Target, a pyridoxamine 5'-phosphate oxidase putative domain-containing protein from Rikenellaceae (possibly one domain of it): MRFIGRHRVMTLAATSTEGELWCCNLFYASIAPGKAFPGGALVFTSPEKTLHATYMTENPSVAGSIVLESKVVGKLQGLQLQGTVIRADTNPVLCETAKKAYLKRFPFAALILSDLWVLAISRLKYTDNTLGFGTKLHWPAEAGNTVR

Starting design, a 74-residue minibinder: GLREEARRIFEAVQAALQSAIANGDGDVDLARQVLRNTRRLWAAVDDVSPEEAYRNAKLAEDALGFWRFQYKPQ

The two are predicted to dock like this:
Amino acid sequence: MRFIGRHRVMTLAATSTEGELWCCNLFYASIAPGKAFPGGALVFTSPEKTLHATYMTENPSVAGSIVLESKVVGKLQGLQLQGTVIRADTNPVLCETAKKAYLKRFPFAALILSDLWVLAISRLKYTDNTLGFGTKLHWPAEAGNTVR
Amino acid sequence: GLREEARRIFEAVQAALQSAIANGDGDVDLARQVLRNTRRLWAAVDDVSPEEAYRNAKLAEDALGFWRFQYKPQ
Repeated sequence: MRFIGRHRVMTLAATSTEGELWCCNLFYASIAPGKAFPGGALVFTSPEKTLHATYMTENPSVAGSIVLESKVVGKLQGLQLQGTVIRADTNPVLCETAKKAYLKRFPFAALILSDLWVLAISRLKYTDNTLGFGTKLHWPAEAGNTVR
Repeated sequence: GLREEARRIFEAVQAALQSAIANGDGDVDLARQVLRNTRRLWAAVDDVSPEEAYRNAKLAEDALGFWRFQYKPQ
């Protein structure tokens, strides 16, 4: 979760019901883990007409990645995640929470408002080479650490 | 000063959005939203402190950068 708070852009992969794939880069804010989102959630904006939004409407299952890029391999850090997206406007309380989180992180978004989406994280894998060779953390927690 | 720099930023942001709209680049509806909001802030440039004018100009500049990154086609 520390890594998520330090970064602002994720790559989101969405797929149509026919198996077409599309990746996009999205500015995100986060919702901390809690009862509604045991693994936390990511908030982003997109109008419905974008290709990824069209796919997410058909098939809400998505994958995502956040990478701290470095020319030095030993400093690479990355997060891989899976989850389900929903429109924030389906729940007034969620919509207010998501909007508040997004605008707090990106005040300029008040000048360019579009539909809010919430990615409920169901699985994630964090890799941090600065903590030794291929150190990895998983959620939900799984037995065993793997050196990679 | 900061007010003069704010005016330069506002003018650059407006020019970029006008060009994008004219060429049909990216999400034109959202570009129009940013342009309207930028013009509103620019119209108030002399009505606020120089520091606030500069912050508002940077906000508009950031909105343009966000639009370019997330809402251009392809």

The site combines a greasy patch on the target (Pro107, Phe108, Leu111, Ile112), strands carrying Val9, Asn25, Leu26, Phe27 and Thr45, and a loop with Pro47 and Lys49. The binder covers the patch with helices 2 and 3, reaches the strands with the end of helix 3, and forms salt bridges to target Lys49 through Asp27 and Asp29. All structures and binding effects here are computed, not measured, and may be mistaken.

The first design, S19Q+V34L, is predicted to bind better than the start. On binder helix 2, Val34 touches only target Ile112, while the longer Leu34 also reaches Leu111. Position 19, on helix 1, makes no lasting contact before or after. Fuller coverage of the greasy patch is the likelier explanation, though the edits are not separated. This becomes the working design.

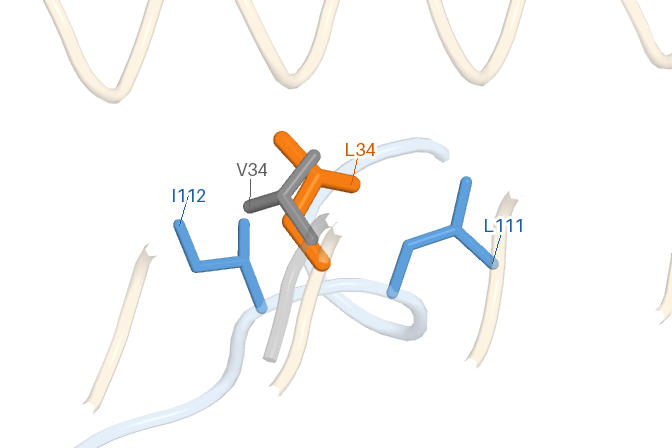
V34L beside target Leu111 and Ile112, with the old side chain in gray, the new one in orange and target residues in blue. Here and below, any dashes link polar atoms that lie close in one sampled model; the text counts only contacts that most of the models share.

With Q33V+L41N+F66Y, computed binding falls sharply, and the binder can no longer be placed reliably. In the working design, Gln33 hydrogen-bonds to the backbone of target Leu113, Leu41 rests against target Leu111, and Phe66 lies among target Phe27, Phe108 and Ile112. Valine cannot make that side-chain bond, and the other edits bring polar groups into greasy surroundings, so any of them could be responsible.

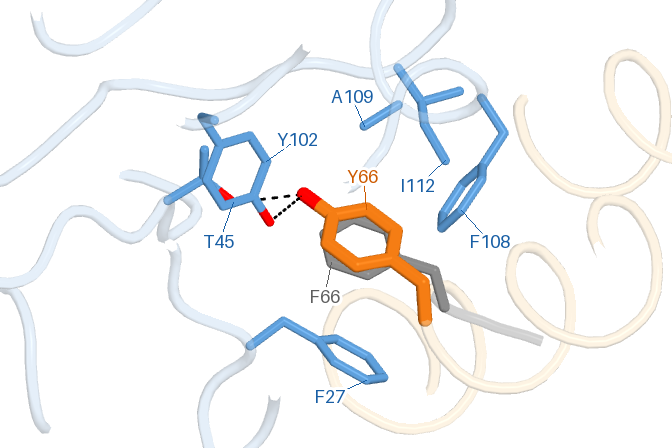
F66Y among target Phe27, Thr45, Tyr102, Phe108, Ala109 and Ile112.

D25E+A60V leaves predicted affinity about level. Binder position 25 sits in a loop without a lasting contact, and position 60, on helix 3, only grazes target Leu111 as either alanine or valine. Binder Ala63 loses touch with Leu111, and Tyr71 with target Ser46, at no evident net cost. Neither edit is kept.

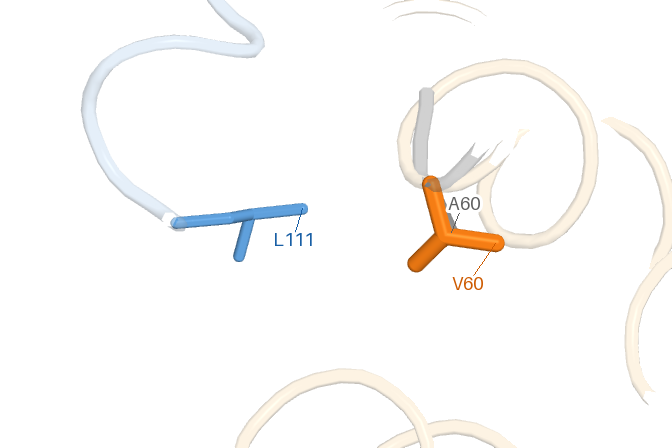
A60V next to target Leu111.

L30M+L34D+Y71M is far inferior by the score and yields no dependable model of the complex. Binder Leu30 normally meets target Pro47, Ile112 and Ser114, while Tyr71 hydrogen-bonds to target Thr45 and Ser114. Methionine lacks the tyrosine hydroxyl, and Asp34 would set a charge against target Leu111 and Ile112. Both are plausible costs.

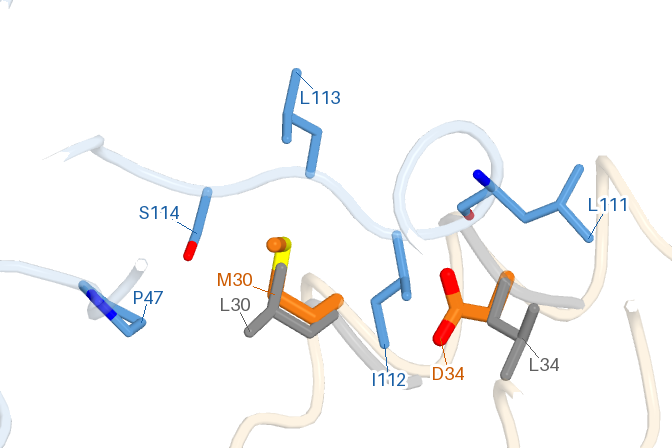
L30M and L34D, with the variant laid onto the earlier design's pose, near target Pro47, Leu111, Ile112, Leu113 and Ser114.

Predicted affinity is lower for F69L+Q70E, at the end of binder helix 3. Phe69 spreads over target Val9, Asn25 and Phe27, whereas the smaller leucine just brushes Phe27. Gln70 hydrogen-bonds to the backbone of target Phe27 and Thr45; Glu70 leans on Phe27 without those bonds. Glutamate has the shape of glutamine but cannot donate a hydrogen bond, which may explain their loss.

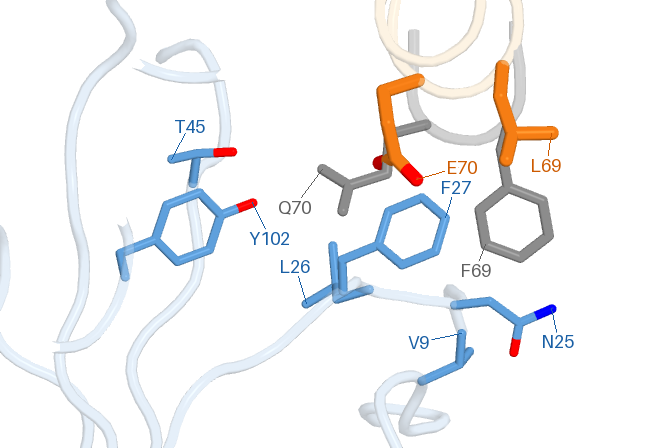
Q70E and F69L facing target Val9, Asn25, Leu26, Phe27, Thr45 and Tyr102.

The design L34Y+D62E+F69I is predicted to bind much worse. Binder Tyr34 still meets target Leu111 and Ile112, and Glu62 meets target Phe108 as the aspartate does. Ile69, however, keeps Phe27 while losing Val9 and Asn25, and binder Tyr71 gives up its bond to the target's Thr45 backbone. As with Leu69, an aliphatic side chain seems to cover the strands less well than a flat ring.

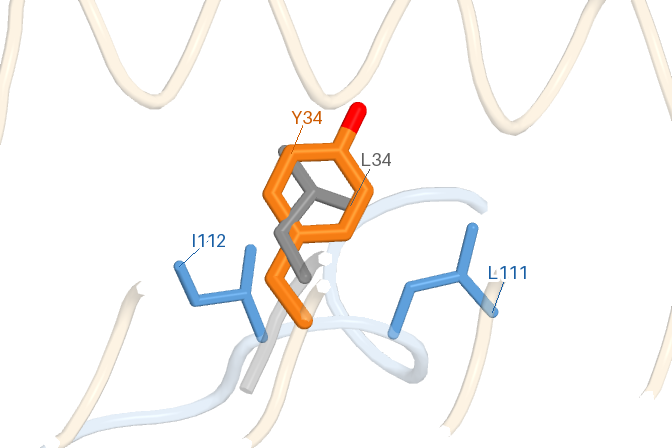
L34Y against target Leu111 and Ile112.

D27K+Q33H+Q70H sends computed binding steeply down, with no trustworthy placement on the target. Lysine at binder position 27 turns a salt-bridge partner of target Lys49 into a like charge. The histidines replace glutamines that bond to the target backbone, and their stiffer rings may be unable to reach the same atoms.

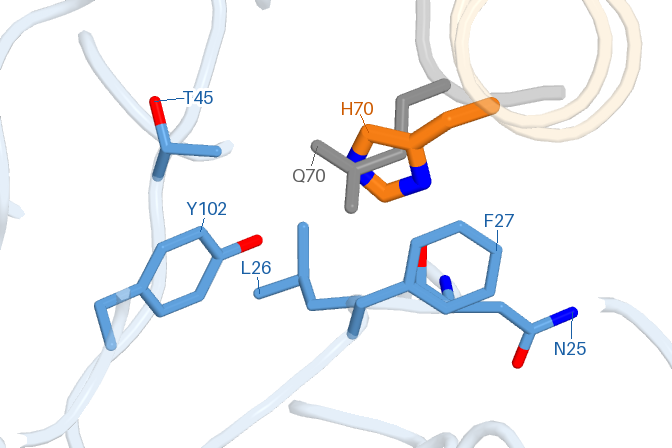
Q70H near target Asn25, Leu26, Phe27, Thr45 and Tyr102.

W42L+A60V+P73D is superior by the score. Binder Val60 now sits firmly against target Leu111, which alanine only skims, although Ala63 loses that contact and Tyr71 loses target Ser46. Positions 42, on helix 2, and 73, in the tail, have no lasting contact in either form. Because A60V brings no gain alongside D25E, it cannot take the credit alone; the other edits may act through the binder's own shape, which the contacts do not reveal. All three join S19Q+V34L in the working design.

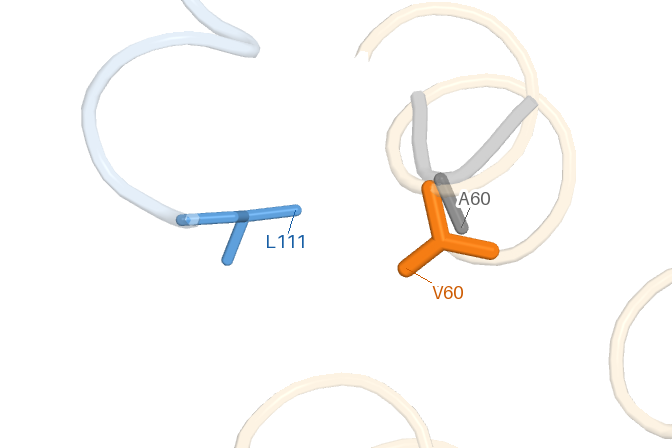
A60V alongside target Leu111.

For L34V+F66H, computed binding goes down. Returning binder position 34 to valine gives up target Leu111, mirroring the first design. His66 keeps the neighbors of Phe66 (target Phe27, Phe108 and Ile112), but a polar ring probably suits them less well. Binder Tyr71 also loses its hydrogen bond to target Ser114.

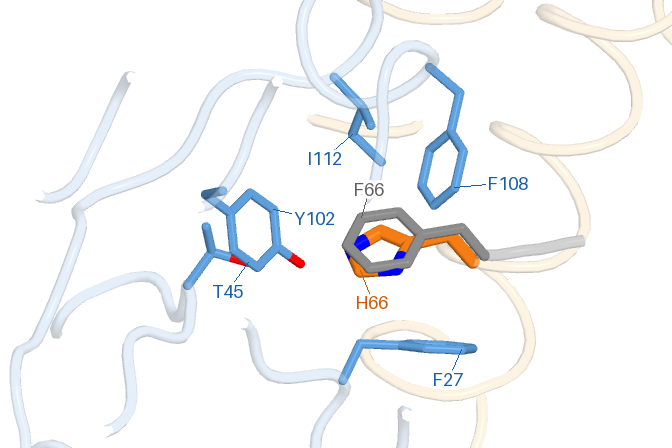
F66H surrounded by target Phe27, Thr45, Tyr102, Phe108 and Ile112.

D25E+R39E scores about the same as the working design. Neither binder position holds a contact with the target, so even the charge reversal on helix 2 seems to go unnoticed. The working design stays as it is.

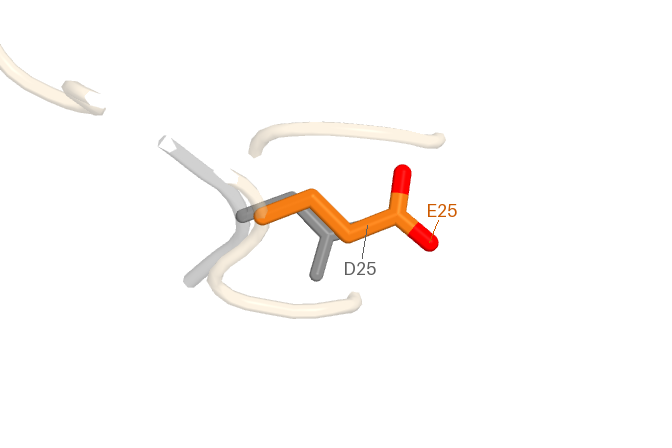
D25E, with no target residue close enough to draw.

A16V+R39E makes no appreciable difference to predicted affinity. Position 16, on binder helix 1, also lies outside the interface. Binder Ala63 regains target Leu111 without evident benefit, and the edits are dropped.

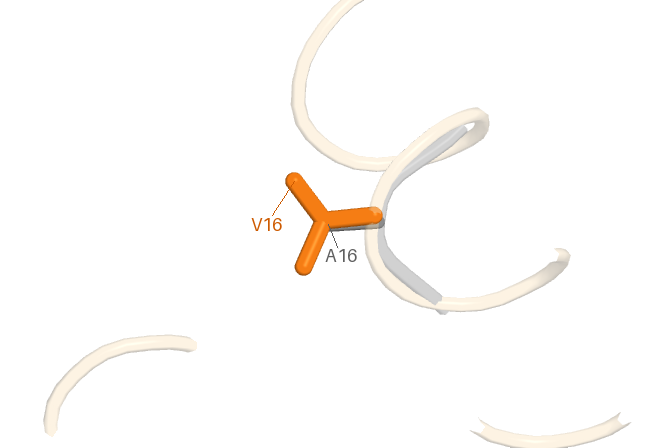
A16V, with no target residue near enough to show.

Predicted affinity is much lower with L59Y+V60I+D62N, all on binder helix 3. Leu59 spans target Pro107, Phe108 and Leu111, but the bulkier tyrosine keeps only Pro107. Ile60 and Asn62 retain Leu111 and Phe108, respectively. Farther off, binder Leu41 leaves target Leu111, Trp67 leaves target Ile112, and Tyr71 loses its bond to the Thr45 backbone, suggesting that a poor local fit shifts the binder.

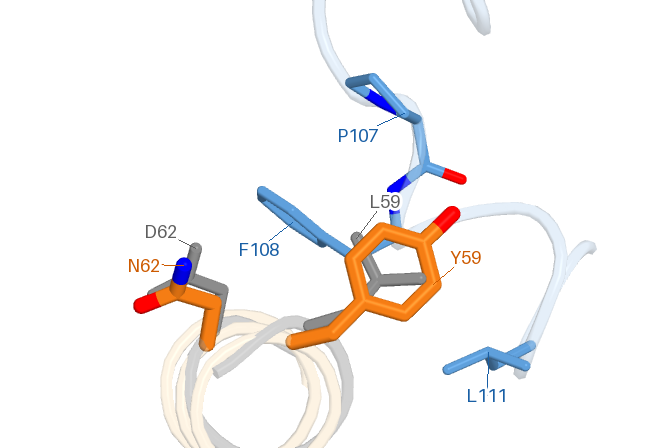
L59Y and D62N by target Pro107, Phe108 and Leu111.

L30E+V60P is predicted to bind far worse, and its position on the target is uncertain. Glu30 would put a charge where binder Leu30 nestles against target Pro47 and Ile112. Proline, lacking a backbone NH, probably disturbs helix 3 where Val60 meets target Leu111.

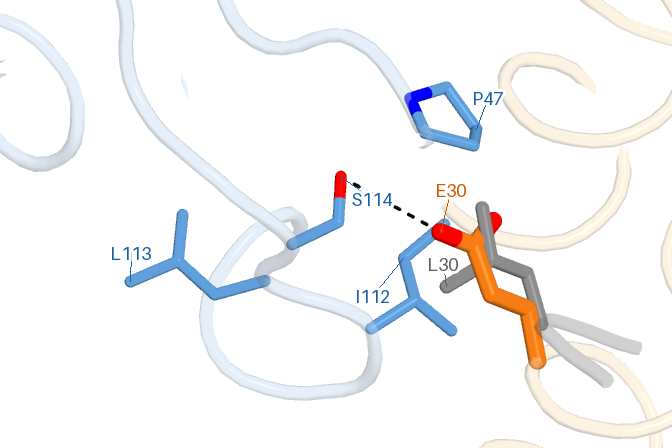
L30E near target Pro47, Ile112, Leu113 and Ser114.

A large drop in computed binding follows D27K+L59V+Q70M. Binder Lys27 hardly reaches target Lys49 and Thr50, and the salt bridges from both positions 27 and 29 disappear. The shorter Val59 loses target Pro107. Met70 lies against target Leu26 and Phe27 but makes none of glutamine's hydrogen bonds, and binder Tyr71 again lets go of the Thr45 backbone. Greasy contact appears to be a poor substitute for these polar links.

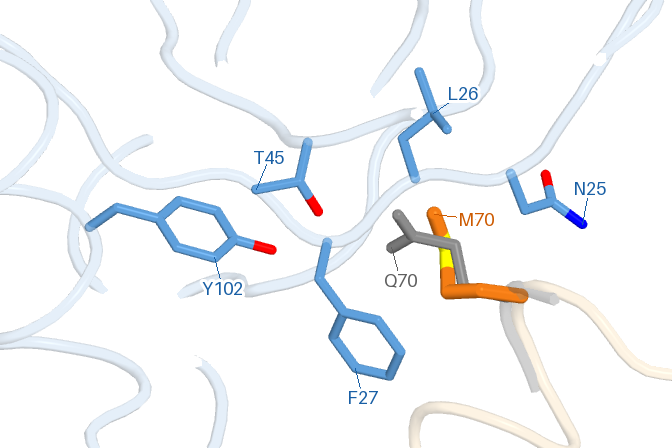
Q70M beside target Asn25, Leu26, Phe27, Thr45 and Tyr102.

D27N+L34A+F66M is inferior by the score. With neutral Asn27, the binder again loses its salt bridges to target Lys49, and Ala34 is too short to do more than graze target Leu111 and Ile112. The flexible Met66 trades target Ile112 for Tyr102, Phe106 and Ala109 while keeping Phe27 and Phe108. Whether that wider reach helps is hidden by the other edits.

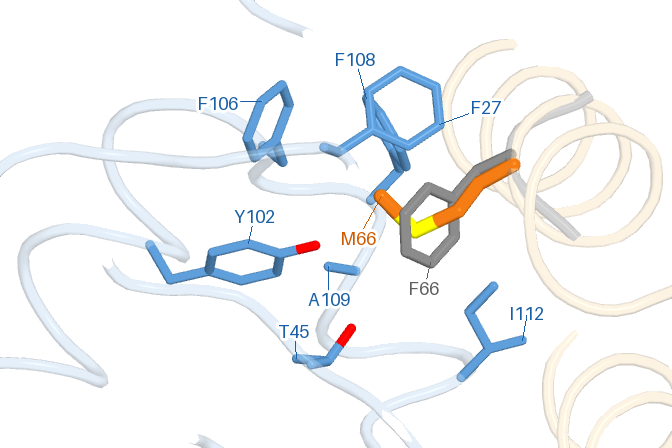
F66M among target Phe27, Thr45, Tyr102, Phe106, Phe108, Ala109 and Ile112.

With L34M+A63M+Q74F, predicted affinity is far lower. Binder Met34 loses target Leu111, while Met63 meets Leu111 and Ile112 in place of alanine's Phe108, possibly crowding the patch. In the working design, the terminal Gln74 lies against target Cys24 and Asn25 and hydrogen-bonds to the Asn25 backbone. Phenylalanine gives up that hold and meets target Thr50 instead.

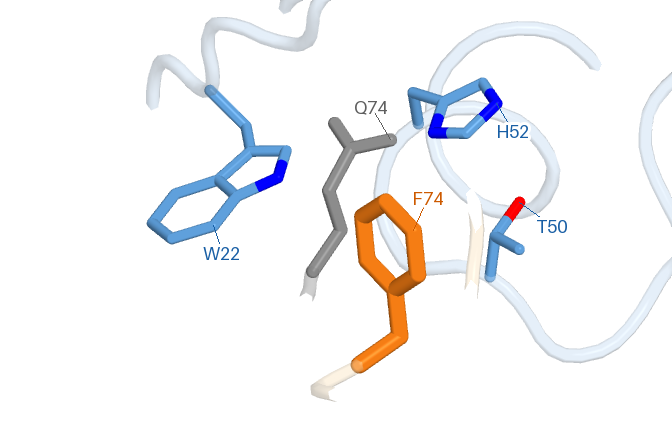
Q74F, with the old binder laid onto the new pose, near target Trp22, Thr50 and His52.

L34V+A63L+F69M is much inferior by the score, and no reliable binding arrangement emerges. It shortens binder Leu34 on the greasy patch, adds bulk where Ala63 faces target Phe108, and removes the ring covering target Val9, Asn25 and Phe27. Each resembles an edit in an earlier lower-scoring design, but their shares cannot be separated.

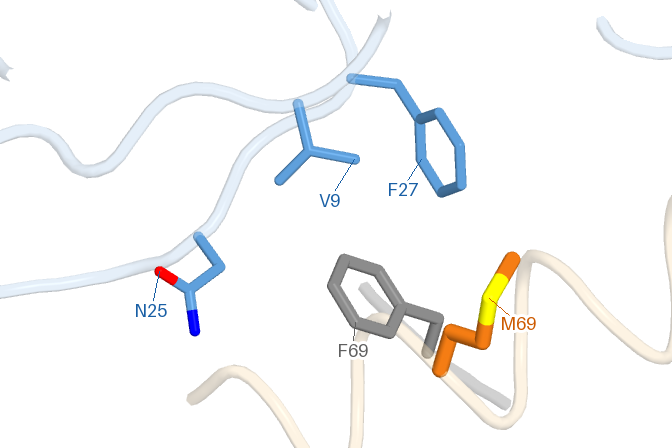
F69M, with the variant laid onto the earlier design's pose, by target Val9, Asn25 and Phe27.

The best design overall carries S19Q+V34L+W42L+A60V+P73D. It is predicted to bind better than the start, and its interface is modelled with confidence.

Final sequence: GLREEARRIFEAVQAALQQAIANGDGDVDLARQLLRNTRRLLAAVDDVSPEEAYRNAKLVEDALGFWRFQYKDQ

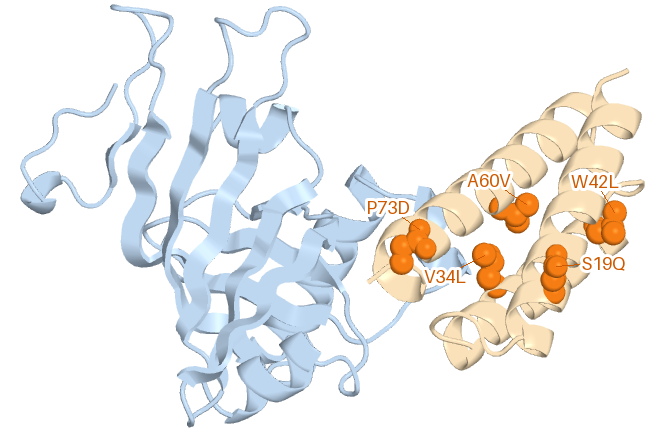
The final complex, with the target in pale blue, the binder in pale orange and side chains that differ from the start as orange spheres.

For this target, the predictions favor closely fitted hydrophobic side chains over the greasy patch: leucine at binder positions 30, 34, 41 and 59, small residues at 60 and 63, and aromatic rings at Phe66 and Trp67. On the target's strands they favor the ring of binder Phe69, with Gln70, Tyr71 and Gln74 hydrogen-bonding to the backbone. Binder Gln33 and Asn37 do the same beside the patch, and acidic residues at 27 and 29 pair with target Lys49.

The predictions argue against charged or polar replacements for the hydrophobic residues, bulk at binder position 63, proline in helix 3, loss of the negative charge at 27, and replacement of the hydrogen-bonding glutamines or Tyr71. Binder positions 16, 25 and 39 appear tolerant of the changes tried. Since every design combines edits, these preferences for single positions remain inferences.